TusD from Planctobacterium marinum is a sulfurtransferase, and the sequence targeted here may be one domain of it. Its binding site combined a helical face with neighboring strands, offering hydrophobic side chains bordered by polar and charged ones.

Target sequence: MDMKTFLLLVTSSPTASANCWSALAFANAAAKEHNVIVFFYGEGIHNANSFMQPPGDELNHYKAWQQLADSHRVKLLVCATAAIKRGVITLDDAEIAHAFNLKAPFEAGGLAEFSQLTQTSDHLIQF

Starting minibinder, 65 residues: MSKKERIKKLKREVKEFKEKNGLPRLKAAIEALKDLKDEDAILALLSGMMNMNMEEAERRRRARQ

Backbone model:
Amino acid sequence: MDMKTFLLLVTSSPTASANCWSALAFANAAAKEHNVIVFFYGEGIHNANSFMQPPGDELNHYKAWQQLADSHRVKLLVCATAAIKRGVITLDDAEIAHAFNLKAPFEAGGLAEFSQLTQTSDHLIQF
Amino acid sequence: MSKKERIKKLKREVKEFKEKNGLPRLKAAIEALKDLKDEDAILALLSGMMNMNMEEAERRRRARQ
């Protein structure tokens, strides 16, 4: 089995679409045999919000991605400018002390990095 | 229904939807199947593509109302 790299572009909102659940399920299964890189953009940025508190009978997409990155070969990247625009902010970018919600294992990155990843990855799949 | 039977059924449905609608992301997903042997990964990908197709169809119906 040849190890491949799957780049997942996640642009769907975790609160408005089942597409994020699909992305998570795929990443979890594919990571058993392949490298998975997830790039959150657009409304998909909200998957990286550590303040997410869904009702107890709904999946917490933030925690699910966090657990996947901790236990599998999955790298989580977040477009920095798209995140700031949507209130998903690192400690370094916070204008108010202690008002940040973008942290490890999610890493801030840019569209230039995404473009490079599309050239070096074996597959690009959008969710 | 077994995983293999579900995979076979979903492959037909994704192909039919692609032929009707020509969505570029379905083409990329079909190409990715060539590198997947894990049935759970295949099911997740195919099921996700069909879910996105169903959401698109629902948006089109609501927009006409």
């Amino acid at each position: 089995m040849d190890m491949k790299t799957f780049l997942l572009l996640v642009t769907s909102s975790p609160t408005a679409s089942a597409n994020c659940w699909s992305a998570l399920a795929f990443a979890n299964a594919a990571a058993k045999e392949h490298n998975v890189i997830v790039f959150f953009y657009g409304e998909g940025i909200h998957n990286a919000n550590s303040f997410m508190q869904p009702p107890g009978d709904e999946l917490n997409h933030y925690k699910a991605w966090q657990q996947l990155a901790d236990s599998h070969r999955v790298k989580l990247l977040v477009c920095a400018t798209a995140a700031i625009k949507r209130g998903v902010i690192t400690l370094d970018d916070a204008e108010i002390a202690h008002a940040f919600n973008l942290k490890a294992p999610f890493e801030a990155g840019g569209l230039a990095e995404f473009s490079q990843l599309t050239q070096t990855s074996d597959h690009l799949i959008q969710f | 229904m077994s995983k293999k039977e579900r995979i076979k059924k979903l492959k037909r449905e994704v192909k039919e939807f692609k032929e009707k609608n020509g969505l570029p992301r379905l083409k990329a997903a079909i190409e990715a199947l060539k590198d997947l042997k894990d049935e759970d990964a295949i099911l997740a990908l195919l099921s996700g593509m069909m879910n996105m197709n169903m959401e698109e169809a629902e948006r089109r119906r609501r927009a006409r109302q």

All structures and binding effects described here were computed, and none was measured. The binder met the target through its second and third helices and the loop between them. Each variant was compared with the parent, the best design up to that point. Swaps always refer to binder residues.

The first variant was Lys15Glu/Asp38Asn/Ser47Asp. Loop residue Asp38 had formed a salt bridge with target Lys32, while Lys15 and Ser47 had no steady contacts. The swaps were predicted to improve binding, and the variant became the parent. Asn38 only brushed target Ala29, Lys32 and Glu33, and Asp47 grazed target Ser22. Elsewhere, binder Ala32 gained target Ile125 and Ala41 gained target Ala30, while Lys37, Met49 and Met52 lost contacts. The salt bridge was evidently dispensable, perhaps offset by closer packing of the alanines.

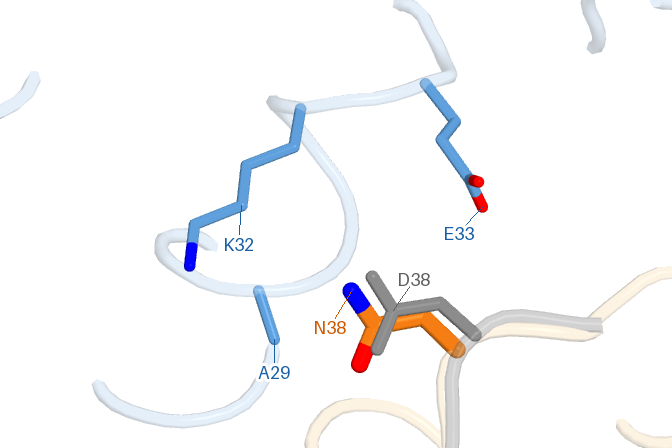
Asp38Asn beside target Ala29, Lys32 and Glu33, with the old side chain gray, the new one orange and target residues blue. Here and below, any dashes link polar atoms that lie close in one sampled model; only those that persist from model to model count as bonds in the text.

In Ala29Ile/Asn38Lys, the second-helix alanine had lacked steady contacts, and Asn38 had lightly touched target Ala29, Lys32 and Glu33. The predicted effect was strongly negative. No reliable pose emerged; isoleucine may have crowded the helix, or lysine may have repelled target Lys32.

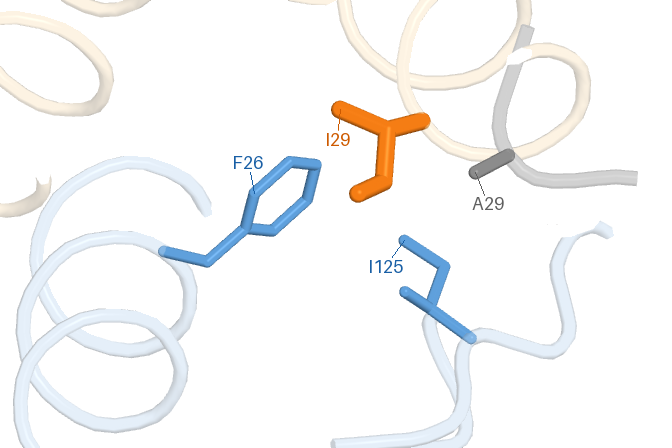
Ala29Ile with target Phe26 and Ile125.

Asp35Asn/Leu36Tyr/Ala41Val/Glu55Ser changed a wide stretch of the interface. Asp35 had packed on target Lys4 and His123 and hydrogen-bonded to His123 and, through a backbone bond, His34. Leu36 had touched target Phe6 and Phe26, Ala41 had touched Phe26, Ala29 and Ala30, and Glu55 had hydrogen-bonded to Ser17 and Asn19. This variant ranked far lower. Its placement was uncertain, plausibly because larger side chains no longer fitted around target Phe26.

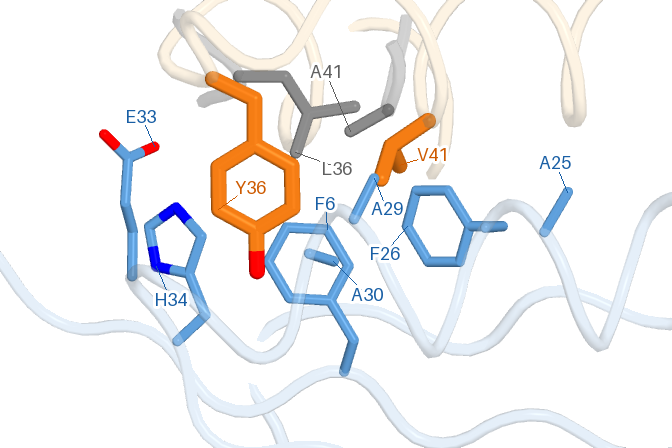
Leu36Tyr and Ala41Val, laid onto the parent's pose, near target Phe6, Phe26, Ala29 and Ala30.

Ala32Pro/Asp35Ile altered two second-helix residues that lay against target His123, with Ala32 also touching Ile125. The pair was predicted to impair binding severely. No dependable complex was found. Proline disrupts helical hydrogen bonding, and isoleucine cannot replace aspartate's side-chain hydrogen bond, so either could have been responsible.

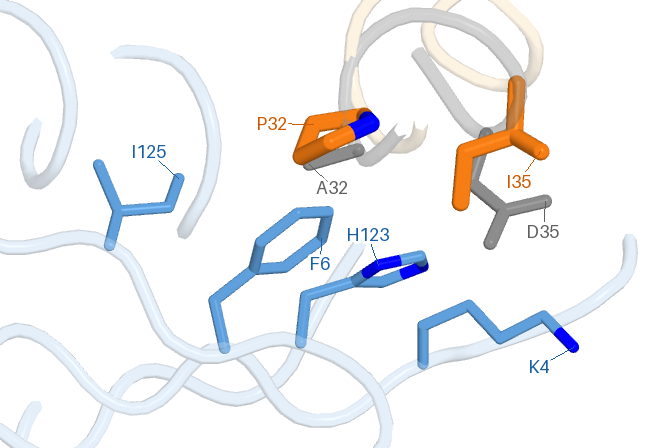
Ala32Pro and Asp35Ile with target Lys4, Phe6, His123 and Ile125.

Ala41Phe/Ala44Asp replaced two third-helix alanines that shared target Phe26, with Ala44 also resting on Ala25. Predicted binding diminished sharply, and the binder found no convincing position. Alanines let helices approach closely, so a bulky ring or a buried charge probably obstructed that approach.

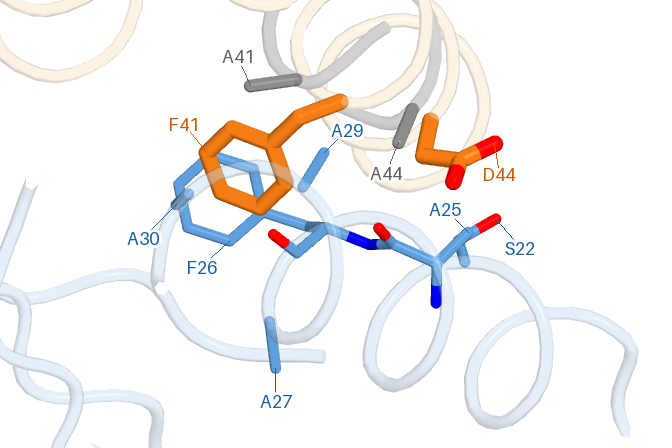
Ala41Phe and Ala44Asp, laid onto the parent's pose, near target Ala25, Phe26, Ala29 and Ala30.

Before Arg25Met/Leu45Ile, loop residue Arg25 had packed on target Gln126, and third-helix Leu45 on target Phe26 and Ile125. The variant ranked much lower. Ile45 kept both partners, but Met25 scarcely reached Gln126. Asp35 lost its backbone bond to target His34, while Lys37 regained target Met1. These modest shifts did not readily explain so large a drop.

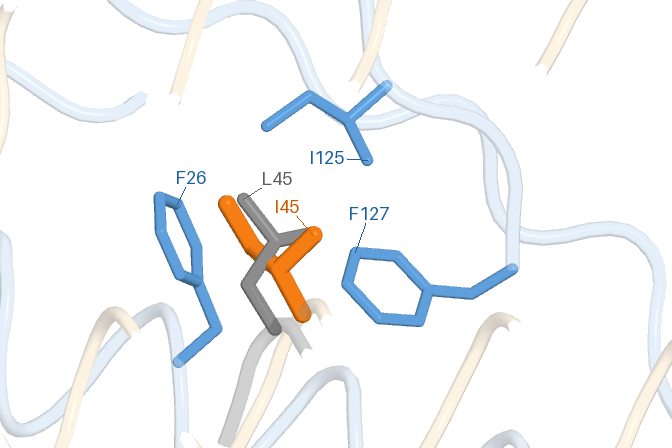
Leu45Ile with target Phe26, Ile125 and Phe127.

Ala32Gln/Asp35Glu/Glu55Tyr lengthened two residues facing target His123 and replaced the partner of target Ser17 and Asn19. It was predicted to impair binding greatly. The binder adopted a different pose, with Gln32 on target Phe127 and neither Glu35 nor Tyr55 in steady contact. The longer side chains may not have fitted the original arrangement.

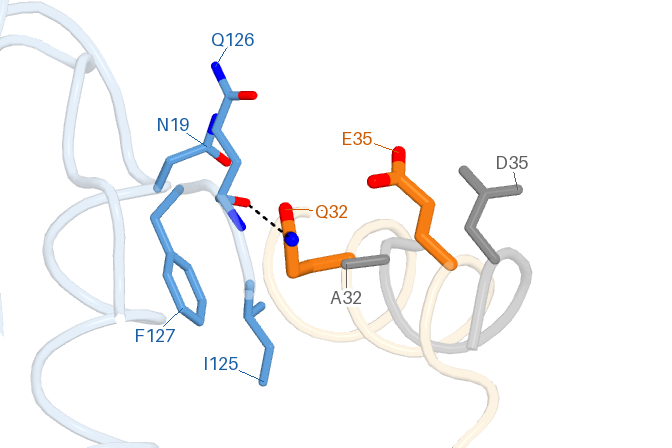
Ala32Gln and Asp35Glu, with the parent laid onto the new pose, near target Asn19, Ile125, Gln126 and Phe127.

Asp35Glu/Asn51Asp/Glu55Asn made chemically mild swaps in three hydrogen-bonding residues: Asp35 at target His123, Asn51 at Asn19, and Glu55 at Ser17 and Asn19. The predicted effect was heavily negative, and no trustworthy pose remained. Hydrogen bonds depend on reach and on matching donors with acceptors, which even similar side chains may have failed to preserve.

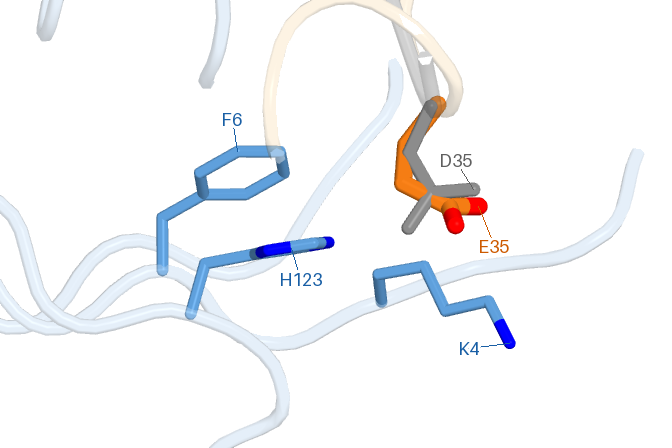
Asp35Glu with target Lys4, Phe6 and His123.

Lys37Ser/Asn53Tyr changed a loop residue and a third-helix residue, neither in steady contact with the target. The pair was predicted to boost binding substantially and gave the new parent. Ser37 lightly touched target Met1 and Glu33, Tyr53 had no steady partner, and Met52 regained target Phe127. Serine may have suited the loop better, but the contacts left the size of the gain unexplained.

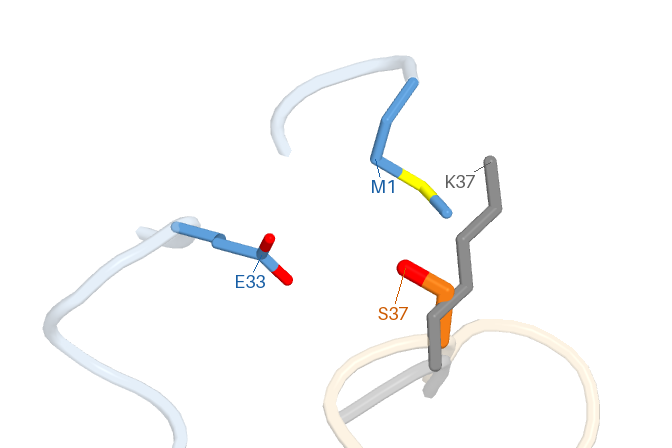
Lys37Ser with target Met1 and Glu33.

Ala32Gln/Asp35Asn/Leu36Val/Met52Gln involved the two residues against target His123, the leucine on target Phe6 and Phe26, and the methionine on target Phe127. It ranked far below the parent. The complex could not be modelled reliably, possibly because shorter valine and polar glutamines weakened hydrophobic packing.

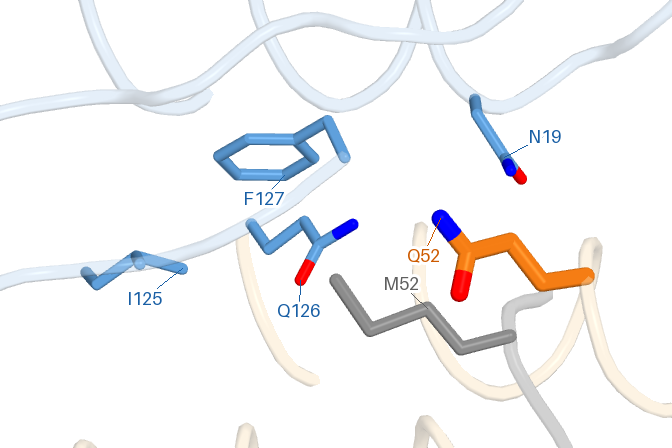
Met52Gln with target Asn19, Ile125, Gln126 and Phe127.

In Ala32Tyr/Asp47Asn/Met52His, the original residues had touched target His123 and Ile125, grazed Ser22, and packed on Phe127, respectively. A large negative effect was predicted. Tyr32 kept both partners and added a hydrogen bond to the backbone of target Leu124, Asn47 still grazed Ser22, and His52 moved to target Gln126. However, Asn51 lost the hydrogen bond it had by then formed with target Ser22, and Glu55 lost target Asn19. The new bond may have come at the cost of the third helix's fit.

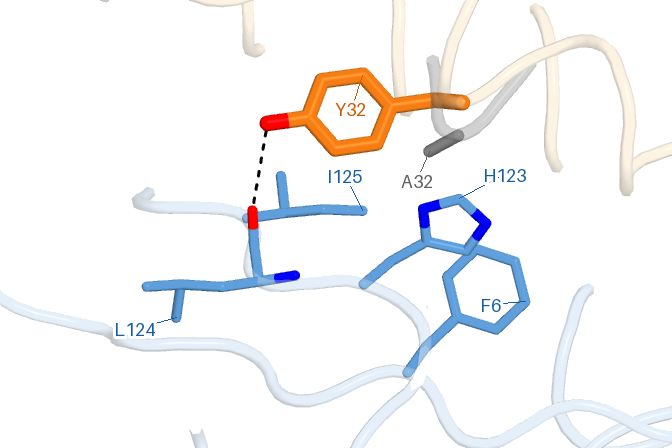
Ala32Tyr with target Phe6, His123, Leu124 and Ile125.

Leu26Glu/Asn38Asp/Asn51Glu introduced acids where Leu26 had no steady partner, Asn38 brushed the target helix, and Asn51 bonded to target Ser22. The swaps were predicted to diminish binding markedly. In a changed pose, Glu26 packed on target Ala18 and bonded to Ser22, Glu51 formed a salt bridge with target Lys32, and Asp38 lacked steady contact. These new pairings apparently did not compensate for leaving the original arrangement.

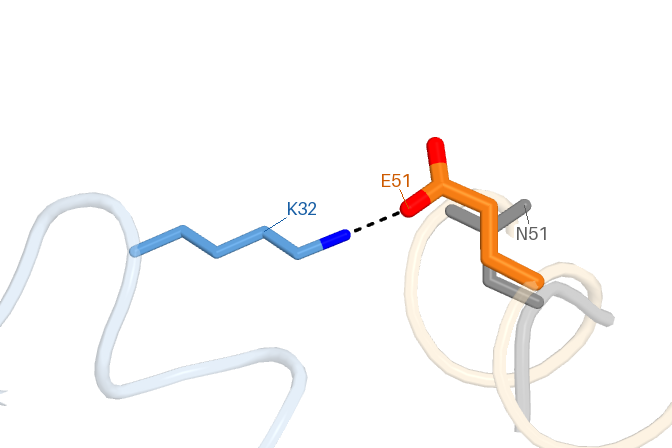
Asn51Glu, with the parent laid onto the new pose, near target Lys32.

Asp40Met/Leu45Trp/Glu55His lay along the third helix, where Asp40 had grazed target Ala29, Leu45 had packed on Phe26 and Ile125, and Glu55 had bonded to Ser17 and Asn19. The variant ranked much lower and had no well-defined pose. Tryptophan was plausibly too large for the leucine's space, although the other swaps could have contributed.

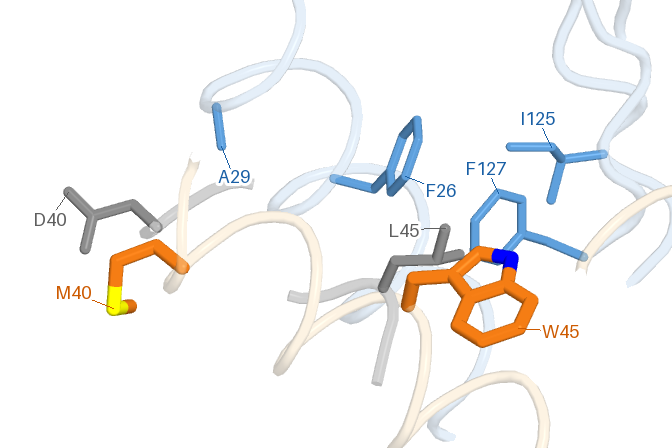
Asp40Met and Leu45Trp with target Phe26, Ala29, Ile125 and Phe127.

Asp35Asn/Leu36Tyr/Gly48Thr/Met52Phe changed partners of target His123, Phe6 and Phe127, plus a glycine that skimmed target Asn19 and Ser22. Binding was predicted to be badly impaired. No credible placement resulted, perhaps because three enlarged residues held the surfaces apart.

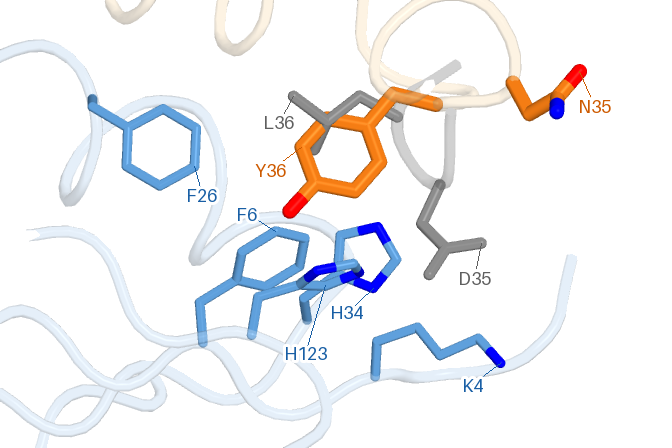
Asp35Asn and Leu36Tyr, laid onto the parent's pose, near target Lys4, Phe6, Phe26, His34 and His123.

In Leu10Gln/Leu26Asn/Glu31His/Met52Arg, neither leucine had made steady contact, Glu31 had just reached target His123, and Met52 had packed on target Phe127. This variant ranked higher and became the parent. His31 packed on His123 and Arg52 on target Gln126, while Gln10 and Asn26 had no steady partners and Glu55 lost its bond to target Asn19. Closer contact with His123 may have helped. The shift to Gln126 was an insufficient explanation, since His52 had made it too in a much lower-ranked variant.

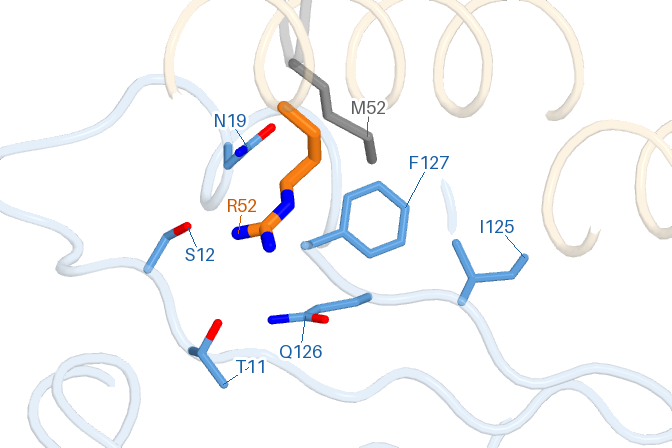
Met52Arg with target Asn19, Ile125, Gln126 and Phe127.

Ser37Tyr/Ala41Asn/Ala44Leu/Arg52Thr replaced a serine now hydrogen-bonded to target Glu33, both alanines on target Phe26, and the arginine on target Gln126. The predicted effect was strongly negative. The pose became indeterminate, again consistent with crowding where the helices met.

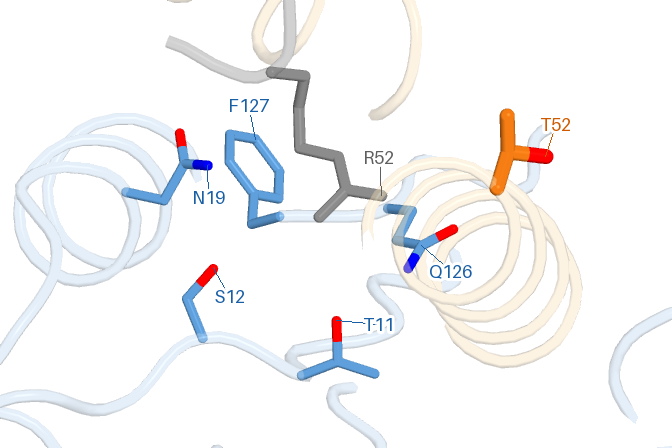
Arg52Thr, laid onto the parent's pose, near target Asn19, Gln126 and Phe127.

The best design was therefore the Leu10Gln/Leu26Asn/Glu31His/Met52Arg variant, which also carried Lys15Glu/Asp38Asn/Ser47Asp and Lys37Ser/Asn53Tyr. It ranked far higher than the start, with a confidently predicted interface.

Final sequence: MSKKERIKKQKREVEEFKEKNGLPRNKAAIHALKDLSNEDAILALLDGMMNRYMEEAERRRRARQ

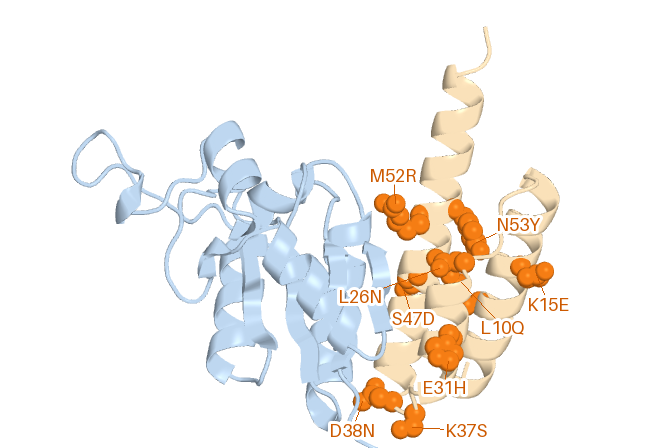
The final complex, with the target pale blue, the binder pale orange and side chains that differ from the start as orange spheres.

Because swaps always came in groups, the preferences at single positions remained inferences. The predictions favored a compact hydrophobic center: binder Leu36 and Leu45 against target Phe6, Phe26 and Ile125, with small alanines at 32, 41 and 44 allowing close approach. Around it they favored polar side chains of suitable reach, namely Asp35 bonded to target His123, Asn51 to Ser22 and Glu55 to Ser17. The margins offered more freedom, accepting His31 against target His123, Ser37 at Glu33, Asn38 at Ala29 and Arg52 at Gln126. The predictions argued against bulk or charge in the center, proline in the second helix, replacing Asp35 even with a close relative, and new contacts gained at the expense of the established pose.